The target is a phage protein from Lactobacillaceae, possibly a single domain of it.

Target sequence: MADNVLMAYHIVHDPDERAKHVLNTKKLYKWRITEKTKGTPVVGNVALVQTQFAKRTPVMIYATKEVANDLSDLQPVKEFTNNRDQETVNQMFDDLMK

Starting minibinder sequence: DDFFSLENASFESLGRRAIQLILRVEDILEQGPDERALRNLLIIFRLYERALRRKAKSRRQRRFFRKVVREFRRNYRAARRKIRQ

Backbone model:
């Protein structure tokens, strides 16, 4: 019923950032969005997710999706930062569609 | 694969997500420069741009696509200028 998967990539500190980002655009990582996850996902914003290294790691939101699969193998999203008013997005969509 | 493919998303869904990207660049322009965030936003936008271009079939959809690209590039360039100051 609601999006339950976050697709994102890690925000990394790398001296050759341009080359790695171009090559890593096909390596999307996945996290589970749960009832405990705070906030609303907005593409291009940061989410705080659990990883094997830390409980709250920043990642950049690429997309979210609702899937029927068993997601118990995915680590959870803790929160979405910098929420965006959906009415603003919808208003701009309607305006540009005209 | 439905899980990763922008090819399976509707034109409307892609369009709304691209608008979120435009607005995120606008936030950077207002809140202060963040070169890493800006570069990452461009990478994501190019993926959405490609998908939107392929899915824009009607005259109305092609016009929407052009406006989205124009708005993103305008905001992106303004944010780039602030970073270079």
């Amino acid at each position: 019923m609601a999006d339950n998967v976050l697709m994102a990539y890690h925000i990394v500190h790398d001296p050759d950032e341009r080359a790695k980002h171009v090559l890593n655009t096909k390596k999307l990582y996945k996290w589970r969005i749960t009832e405990k996850t705070k906030g609303t996902p907005v593409v291009g914003n940061v989410a705080l997710v659990q990883t094997q290294f830390a409980k709250r790691t920043p990642v950049m939101i690429y997309a979210t999706k609702e899937v029927a699969n068993d997601l118990s193998d995915l680590q959870p999203v803790k929160e979405f930062t910098n929420n965006r008013d959906q009415e603003t997005v919808n208003q701009m969509f309607d305006d540009l569609m005209k | 694969d439905d899980f990763f493919s922008l090819e399976n998303a509707s034109f409307e869904s892609l369009g709304r997500r691209a608008i979120q990207l435009i607005l995120r660049v606008e936030d950077i322009l207002e809140q202060g420069p963040d070169e890493r965030a800006l570069r990452n936003l461009l990478i994501i936008f190019r993926l959405y741009e490609r998908a939107l271009r392929r899915k824009a079939k009607s005259r109305r959809q092609r016009r929407f696509f052009r406006k989205v690209v124009r708005e993103f590039r305008r905001n992106y360039r303004a944010a780039r200028r602030k970073i270079r100051q």

No experimental measurements are used here, and all structures and binding effects are computational predictions.

The first design, containing Tyr48→Arg, is predicted to bind more loosely than the starting sequence. In the binder's second helix, Tyr48 rests against target Val43 and hydrogen-bonds to the backbone of target Tyr62. With arginine, no reliable binding pose emerges, although a flexible, charged chain plausibly replaces the ring poorly beside valine. The starting sequence remains the running best.

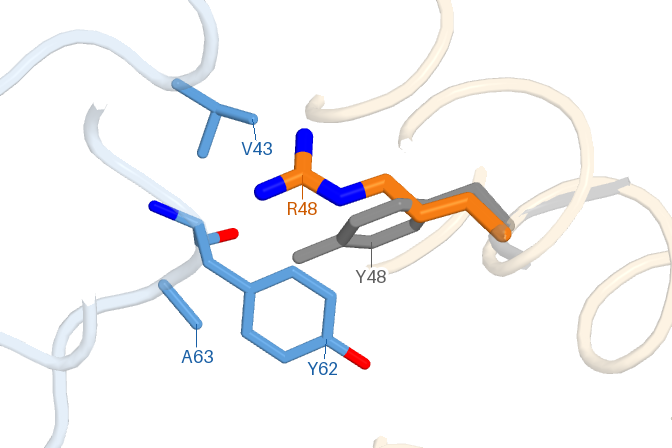
Tyr48→Arg, laid onto the earlier pose, near target Val43, Tyr62 and Ala63, with the old side chain gray, the new one orange and target residues blue. Each close-up shows one of several predicted models, with close polar atoms joined by dashes; a bond that most other predictions lack is treated as absent in the text.

With Leu21→Met and Leu47→Val, predicted affinity is essentially unaltered. Binder position 21, in the first helix, still touches target Val43, and position 47, in the second, still touches target Tyr62. Binder Phe4 adds a backbone hydrogen bond to Tyr62. Both exchanges preserve nonpolar character, which may explain the tolerance, and neither is retained.

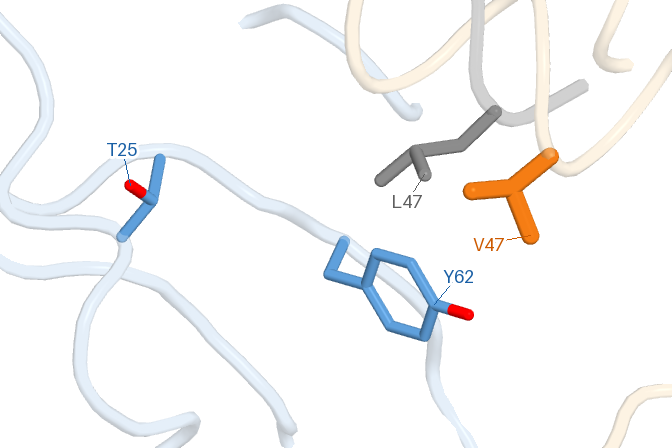
Leu47→Val with target Thr25 and Tyr62.

Next come Arg36→Ala and Leu47→Asn, for which the predicted outcome is a large gain of affinity. In the binder's second helix, Arg36 gives up a salt bridge with target Glu17, and alanine only grazes target Ala19, His21 and Val22. Asn47 keeps the contact with target Tyr62, while binder Gln20 loses target Val89. These contacts do not explain the gain, and this design cannot separate the two mutations. Both enter the new running best.

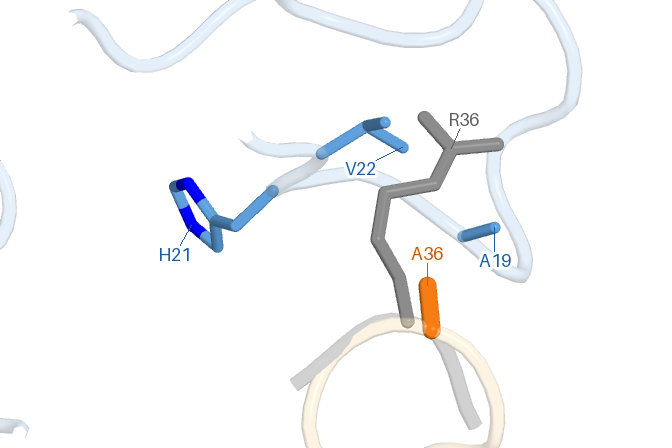
Arg36→Ala, with the old binder laid onto the new pose, near target Ala19, His21 and Val22.

If Asn40→Met and Asn47→Met are tested together, the design should come out behind the running best. In the binder's second helix, position 40 trades a hydrogen bond to the backbone of target His21 for contacts with Ile11, Val22 and Met60, keeping Leu23. Met47 reaches target Tyr9 as well as Tyr62. Elsewhere, binder Arg17 loses a salt bridge with target Asp3, and binder Ile44 shifts from Tyr62 to Tyr9. The added nonpolar contact brings no predicted benefit, and both mutations are dropped.

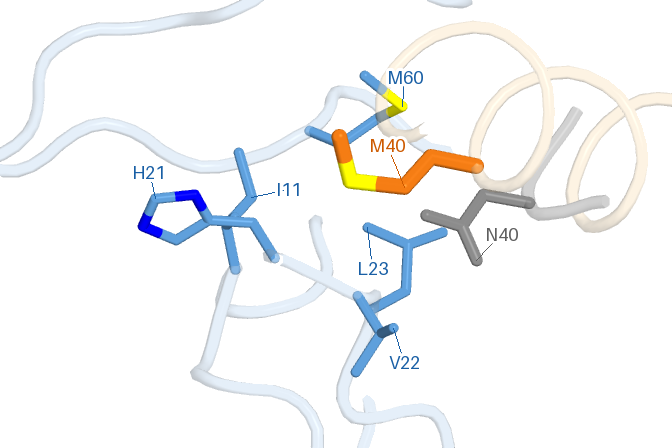
Asn40→Met with target Ile11, His21, Val22, Leu23 and Met60.

The sequence containing Leu6→Gly is predicted to bind far more loosely. Leu6, in the binder's N-terminal loop, lies against target Tyr62, whereas glycine makes no lasting contact. Removing the side chain probably uncovers the tyrosine and loosens the loop, and new contacts elsewhere do not compensate. Leu6 stays.

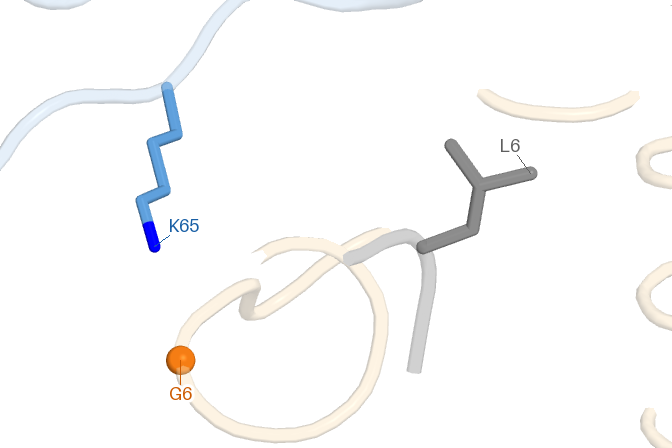
Leu6→Gly, with the old binder laid onto the new pose, near target Lys65.

For Phe3→Met with Arg60→Met, computed affinity is about the same as that of the running best. In this pose, binder loop residue Phe3 only brushes target Tyr62, and methionine finds no stable partner. In the binder's third helix, the new methionine meets target Met97 as arginine did, suggesting that this contact needs no charge. Neither mutation is kept.

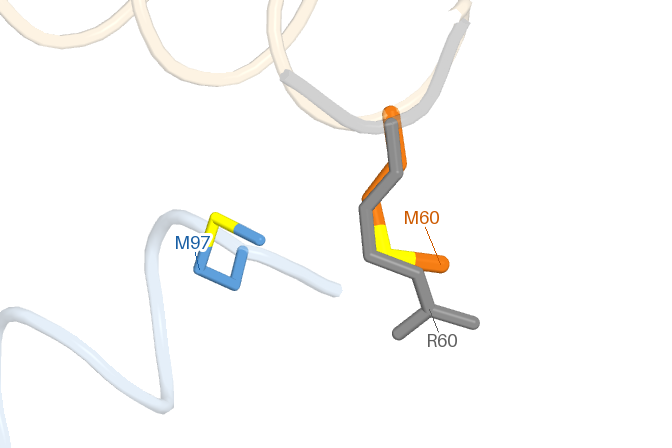
Arg60→Met with target Met97.

Arg16→Ile and Gln20→Trp, both in the binder's first helix, give a large predicted loss of affinity. Ile16 still touches target Val89 and Phe93 but cannot form arginine's hydrogen bond to Asn90. Trp20 keeps target Val42 and reaches Arg84, Gln86 and Val89, but forfeits the hydrogen bond to the Val43 backbone. Lost polar pairing or the bulk of the indole could be responsible, and both mutations are discarded.

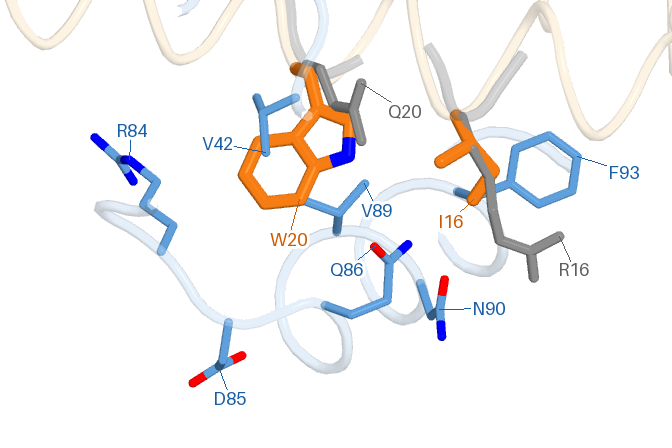
Gln20→Trp and Arg16→Ile with target Val42, Arg84, Gln86, Val89, Asn90 and Phe93.

A design carrying Asn40→Leu should come out ahead of the running best. Binder position 40 leaves the target's His21 backbone and Leu23 to settle against Tyr9, Ile11 and Met60, a nonpolar patch that suits leucine. Binder Asp34 gains a hydrogen bond to target His13, and binder Phe4 a backbone bond to Tyr62, while binder Arg17 and Arg24 lose polar contacts. Methionine also reached Ile11 and Met60, so leucine's shape may matter, although the accompanying mutation at 47 clouds that comparison. Leu40 is carried forward.

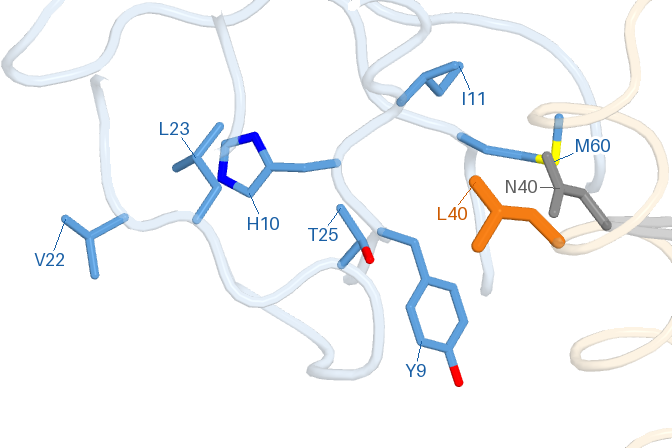
Asn40→Leu with target Tyr9, Ile11, Leu23 and Met60.

The sequence containing Ala36→Ile and Arg60→Ile is expected to bind about as tightly as the running best. Binder Ala36 lightly touches target Val12 and His13, and isoleucine makes firmer contact with His13. Binder Ile60 preserves the contact with target Met97, as methionine did. Both sites appear to accept a nonpolar side chain without clear benefit, and neither mutation is adopted.

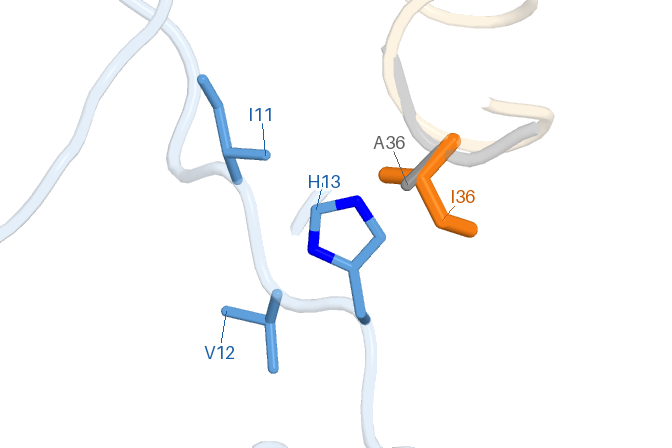
Ala36→Ile with target Ile11, Val12 and His13.

With Gln20→Asn and Glu71→Leu, predicted affinity is improved. The shorter amide at binder position 20 gives up target Val89, keeps Val42 and the hydrogen bond to the Val43 backbone, and adds a bond to Asn45. In the binder's third helix, Glu71 has no persistent partner, whereas leucine reaches target Leu96 and extends the hydrophobic contact. Binder Tyr48 also gains side-chain contact with target Tyr62. Either mutation could account for the gain, and both join the running best.

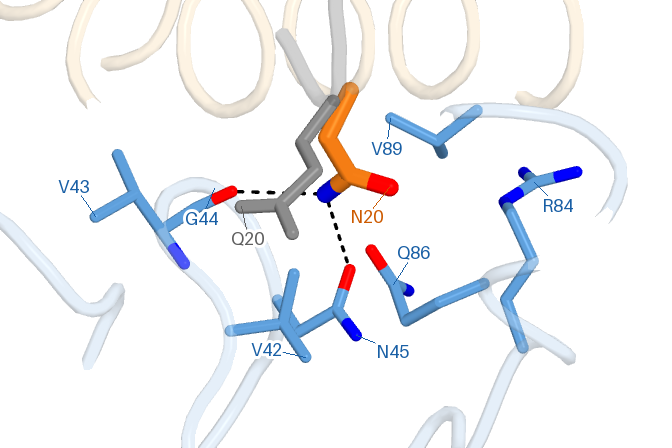
Gln20→Asn with target Val42, Val43, Asn45 and Val89.

For Leu6→Phe, the predicted outcome is a loss of affinity. The ring still touches target Tyr62, but binder Phe3 loses target Val5 and its backbone hydrogen bond to Lys65, and binder Phe4 loses its backbone bond to Tyr62. The larger side chain seems to displace the loop from the target's strands. Taken with the glycine result, this points to a need for intermediate size, and leucine remains.

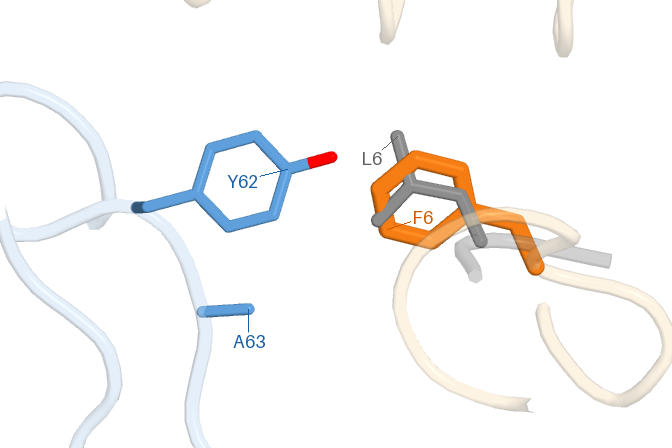
Leu6→Phe with target Tyr62 and Ala63.

If Phe64→Tyr is tested, it should fall behind the running best. Both rings, in the binder's third helix, contact target Phe93, Leu96 and Met97. Binder Lys67 gains a hydrogen bond to the Leu96 backbone, but binder Ile19 loses Leu96, Ile22 loses Met92, and Phe4 loses its backbone bond to Tyr62. The added hydroxyl may disturb a closely fitted hydrophobic cluster, and Phe64 is kept.

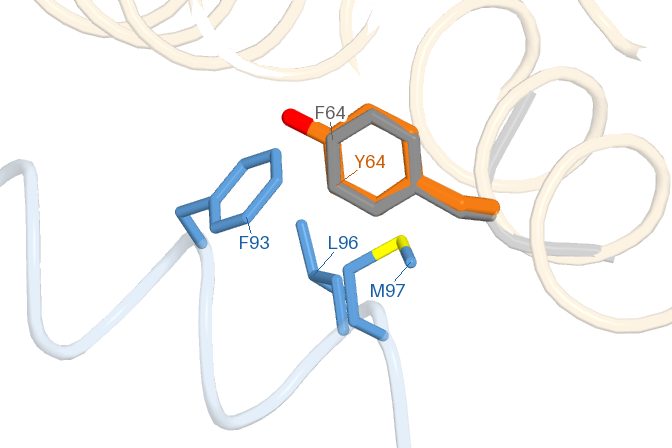
Phe64→Tyr with target Phe93, Leu96 and Met97.

The sequence containing Ala36→Arg, which restores the starting residue, is predicted to bind more loosely. Where alanine touches target His13, arginine contacts Ile11 and Thr25 and hydrogen-bonds to the backbone of His10 and Ile11, without recovering the Glu17 salt bridge. Since isoleucine appeared tolerable, the cost may lie in confining a long, charged chain. This suggests that removing Arg36 contributed to the earlier predicted gain, and alanine stays.

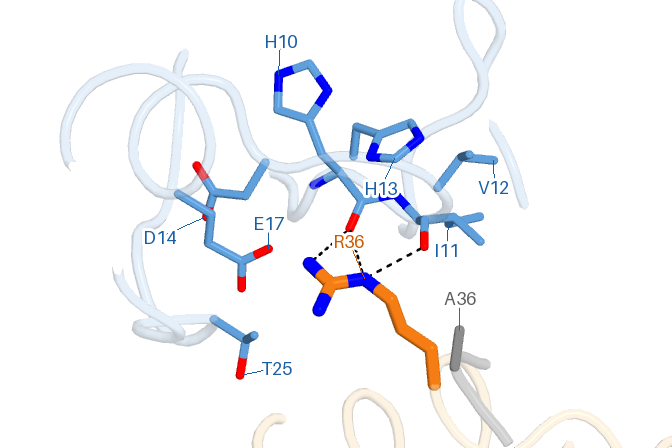
Ala36→Arg with target His10, Ile11, His13, Glu17 and Thr25.

With Asp34→Glu, computed affinity is severely compromised. Asp34, in the loop before the binder's second helix, hydrogen-bonds to target His13. The glutamate design has no dependable pose, so its contacts cannot be read. Because the charge is conserved, aspartate's shorter reach or its role in shaping the loop may be what matters. Asp34 is retained.

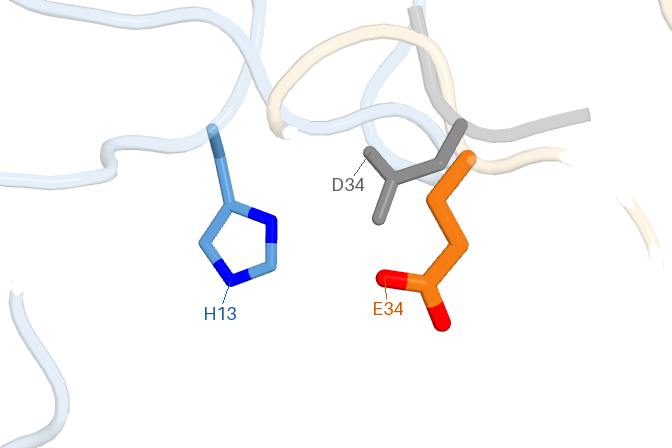
Asp34→Glu with target His13.

Ile22→Glu and Lys67→Met together give no appreciable change in predicted affinity. In the binder's first helix, glutamate largely relinquishes isoleucine's contact with target Met92. In the third, methionine touches target Leu96 as lysine did. Binder Ile19 and Leu71 lose Leu96, and binder Phe3 loses its backbone bond to Lys65. The contacts do not explain why these losses are tolerated, and neither mutation is kept.

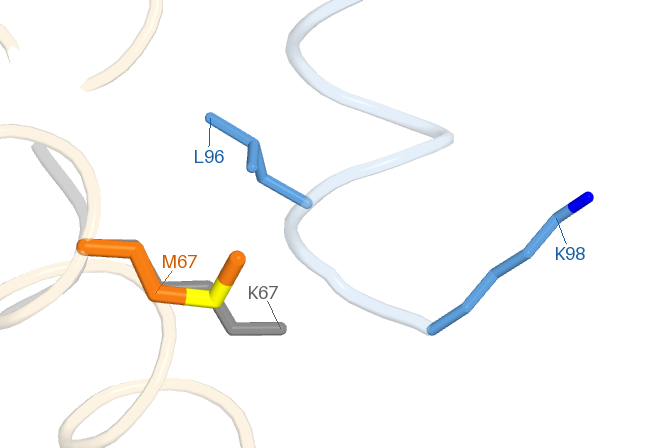
Lys67→Met with target Leu96 and Lys98.

A design carrying Ser5→Trp and Leu41→Phe should come out far behind the running best. Binder loop residue Ser5 hardly reaches target Lys65, whereas tryptophan spreads across Met7, Ala63 and Lys65. Phe41, in the binder's second helix, keeps leucine's contact with target Met60. Binder Phe3 moves from target Val5, Met7 and Lys30 to Leu28 and Tyr62, and binder Asp2 gains a salt bridge with Lys30. Tryptophan may be displacing Phe3, though crowding at position 41 cannot be excluded. Both mutations are dropped.

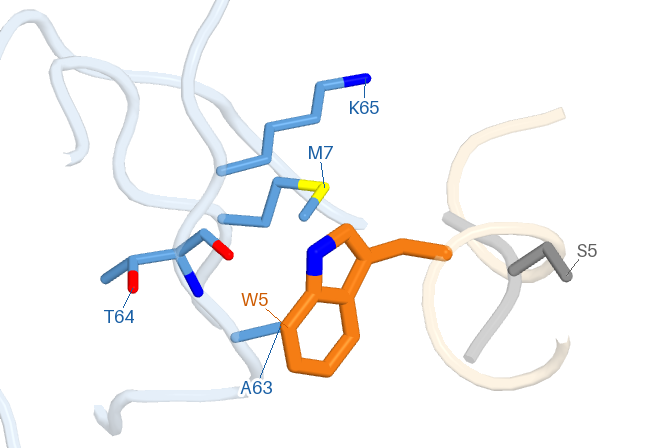
Ser5→Trp with target Met7, Ala63 and Lys65.

The best design overall is the tenth, which carries Gln20→Asn, Arg36→Ala, Asn40→Leu, Leu47→Asn and Glu71→Leu. It has a confidently modelled interface and is predicted to bind far more tightly than the starting sequence.

Final sequence: DDFFSLENASFESLGRRAINLILRVEDILEQGPDEAALRLLLIIFRNYERALRRKAKSRRQRRFFRKVVRLFRRNYRAARRKIRQ

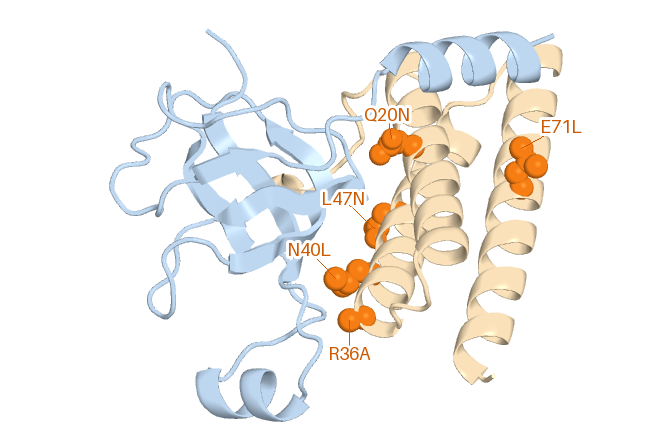
The final complex, with the target pale blue, the binder pale orange and side chains that differ from the start shown as orange spheres.

Against this target, the predictions favor closely fitted nonpolar side chains over two surfaces. On the target's strands, binder Phe3 and Phe4 cover Met7 and Lys30, Leu6 and Tyr48 meet Tyr62, and Leu40 fits against Tyr9, Ile11 and Met60. On the target's C-terminal helix, binder Ile19, Phe64 and Leu71 gather around Leu96, with Ile19 and Phe64 also covering Phe93. Single mutations support leucine at 6 and 40, tyrosine at 48 and phenylalanine at 64.

Among polar contacts, the predictions favor aspartate at binder position 34 beside target His13, with an uncharged residue such as alanine at 36. Less certainly, because these positions changed only in pairs, they favor a small amide at 20 for the target's Val43 backbone and Asn45, and arginine at 16 for Asn90. Binder positions 21, 22, 60 and 67 appear more permissive.

The predictions disfavor arginine at binder positions 36 and 48, glycine or phenylalanine at 6, a hydroxyl on the ring at 64 and a longer acid at 34. Both paired designs that introduce tryptophan also fare much worse, so additional contact alone is a poor guide to predicted affinity.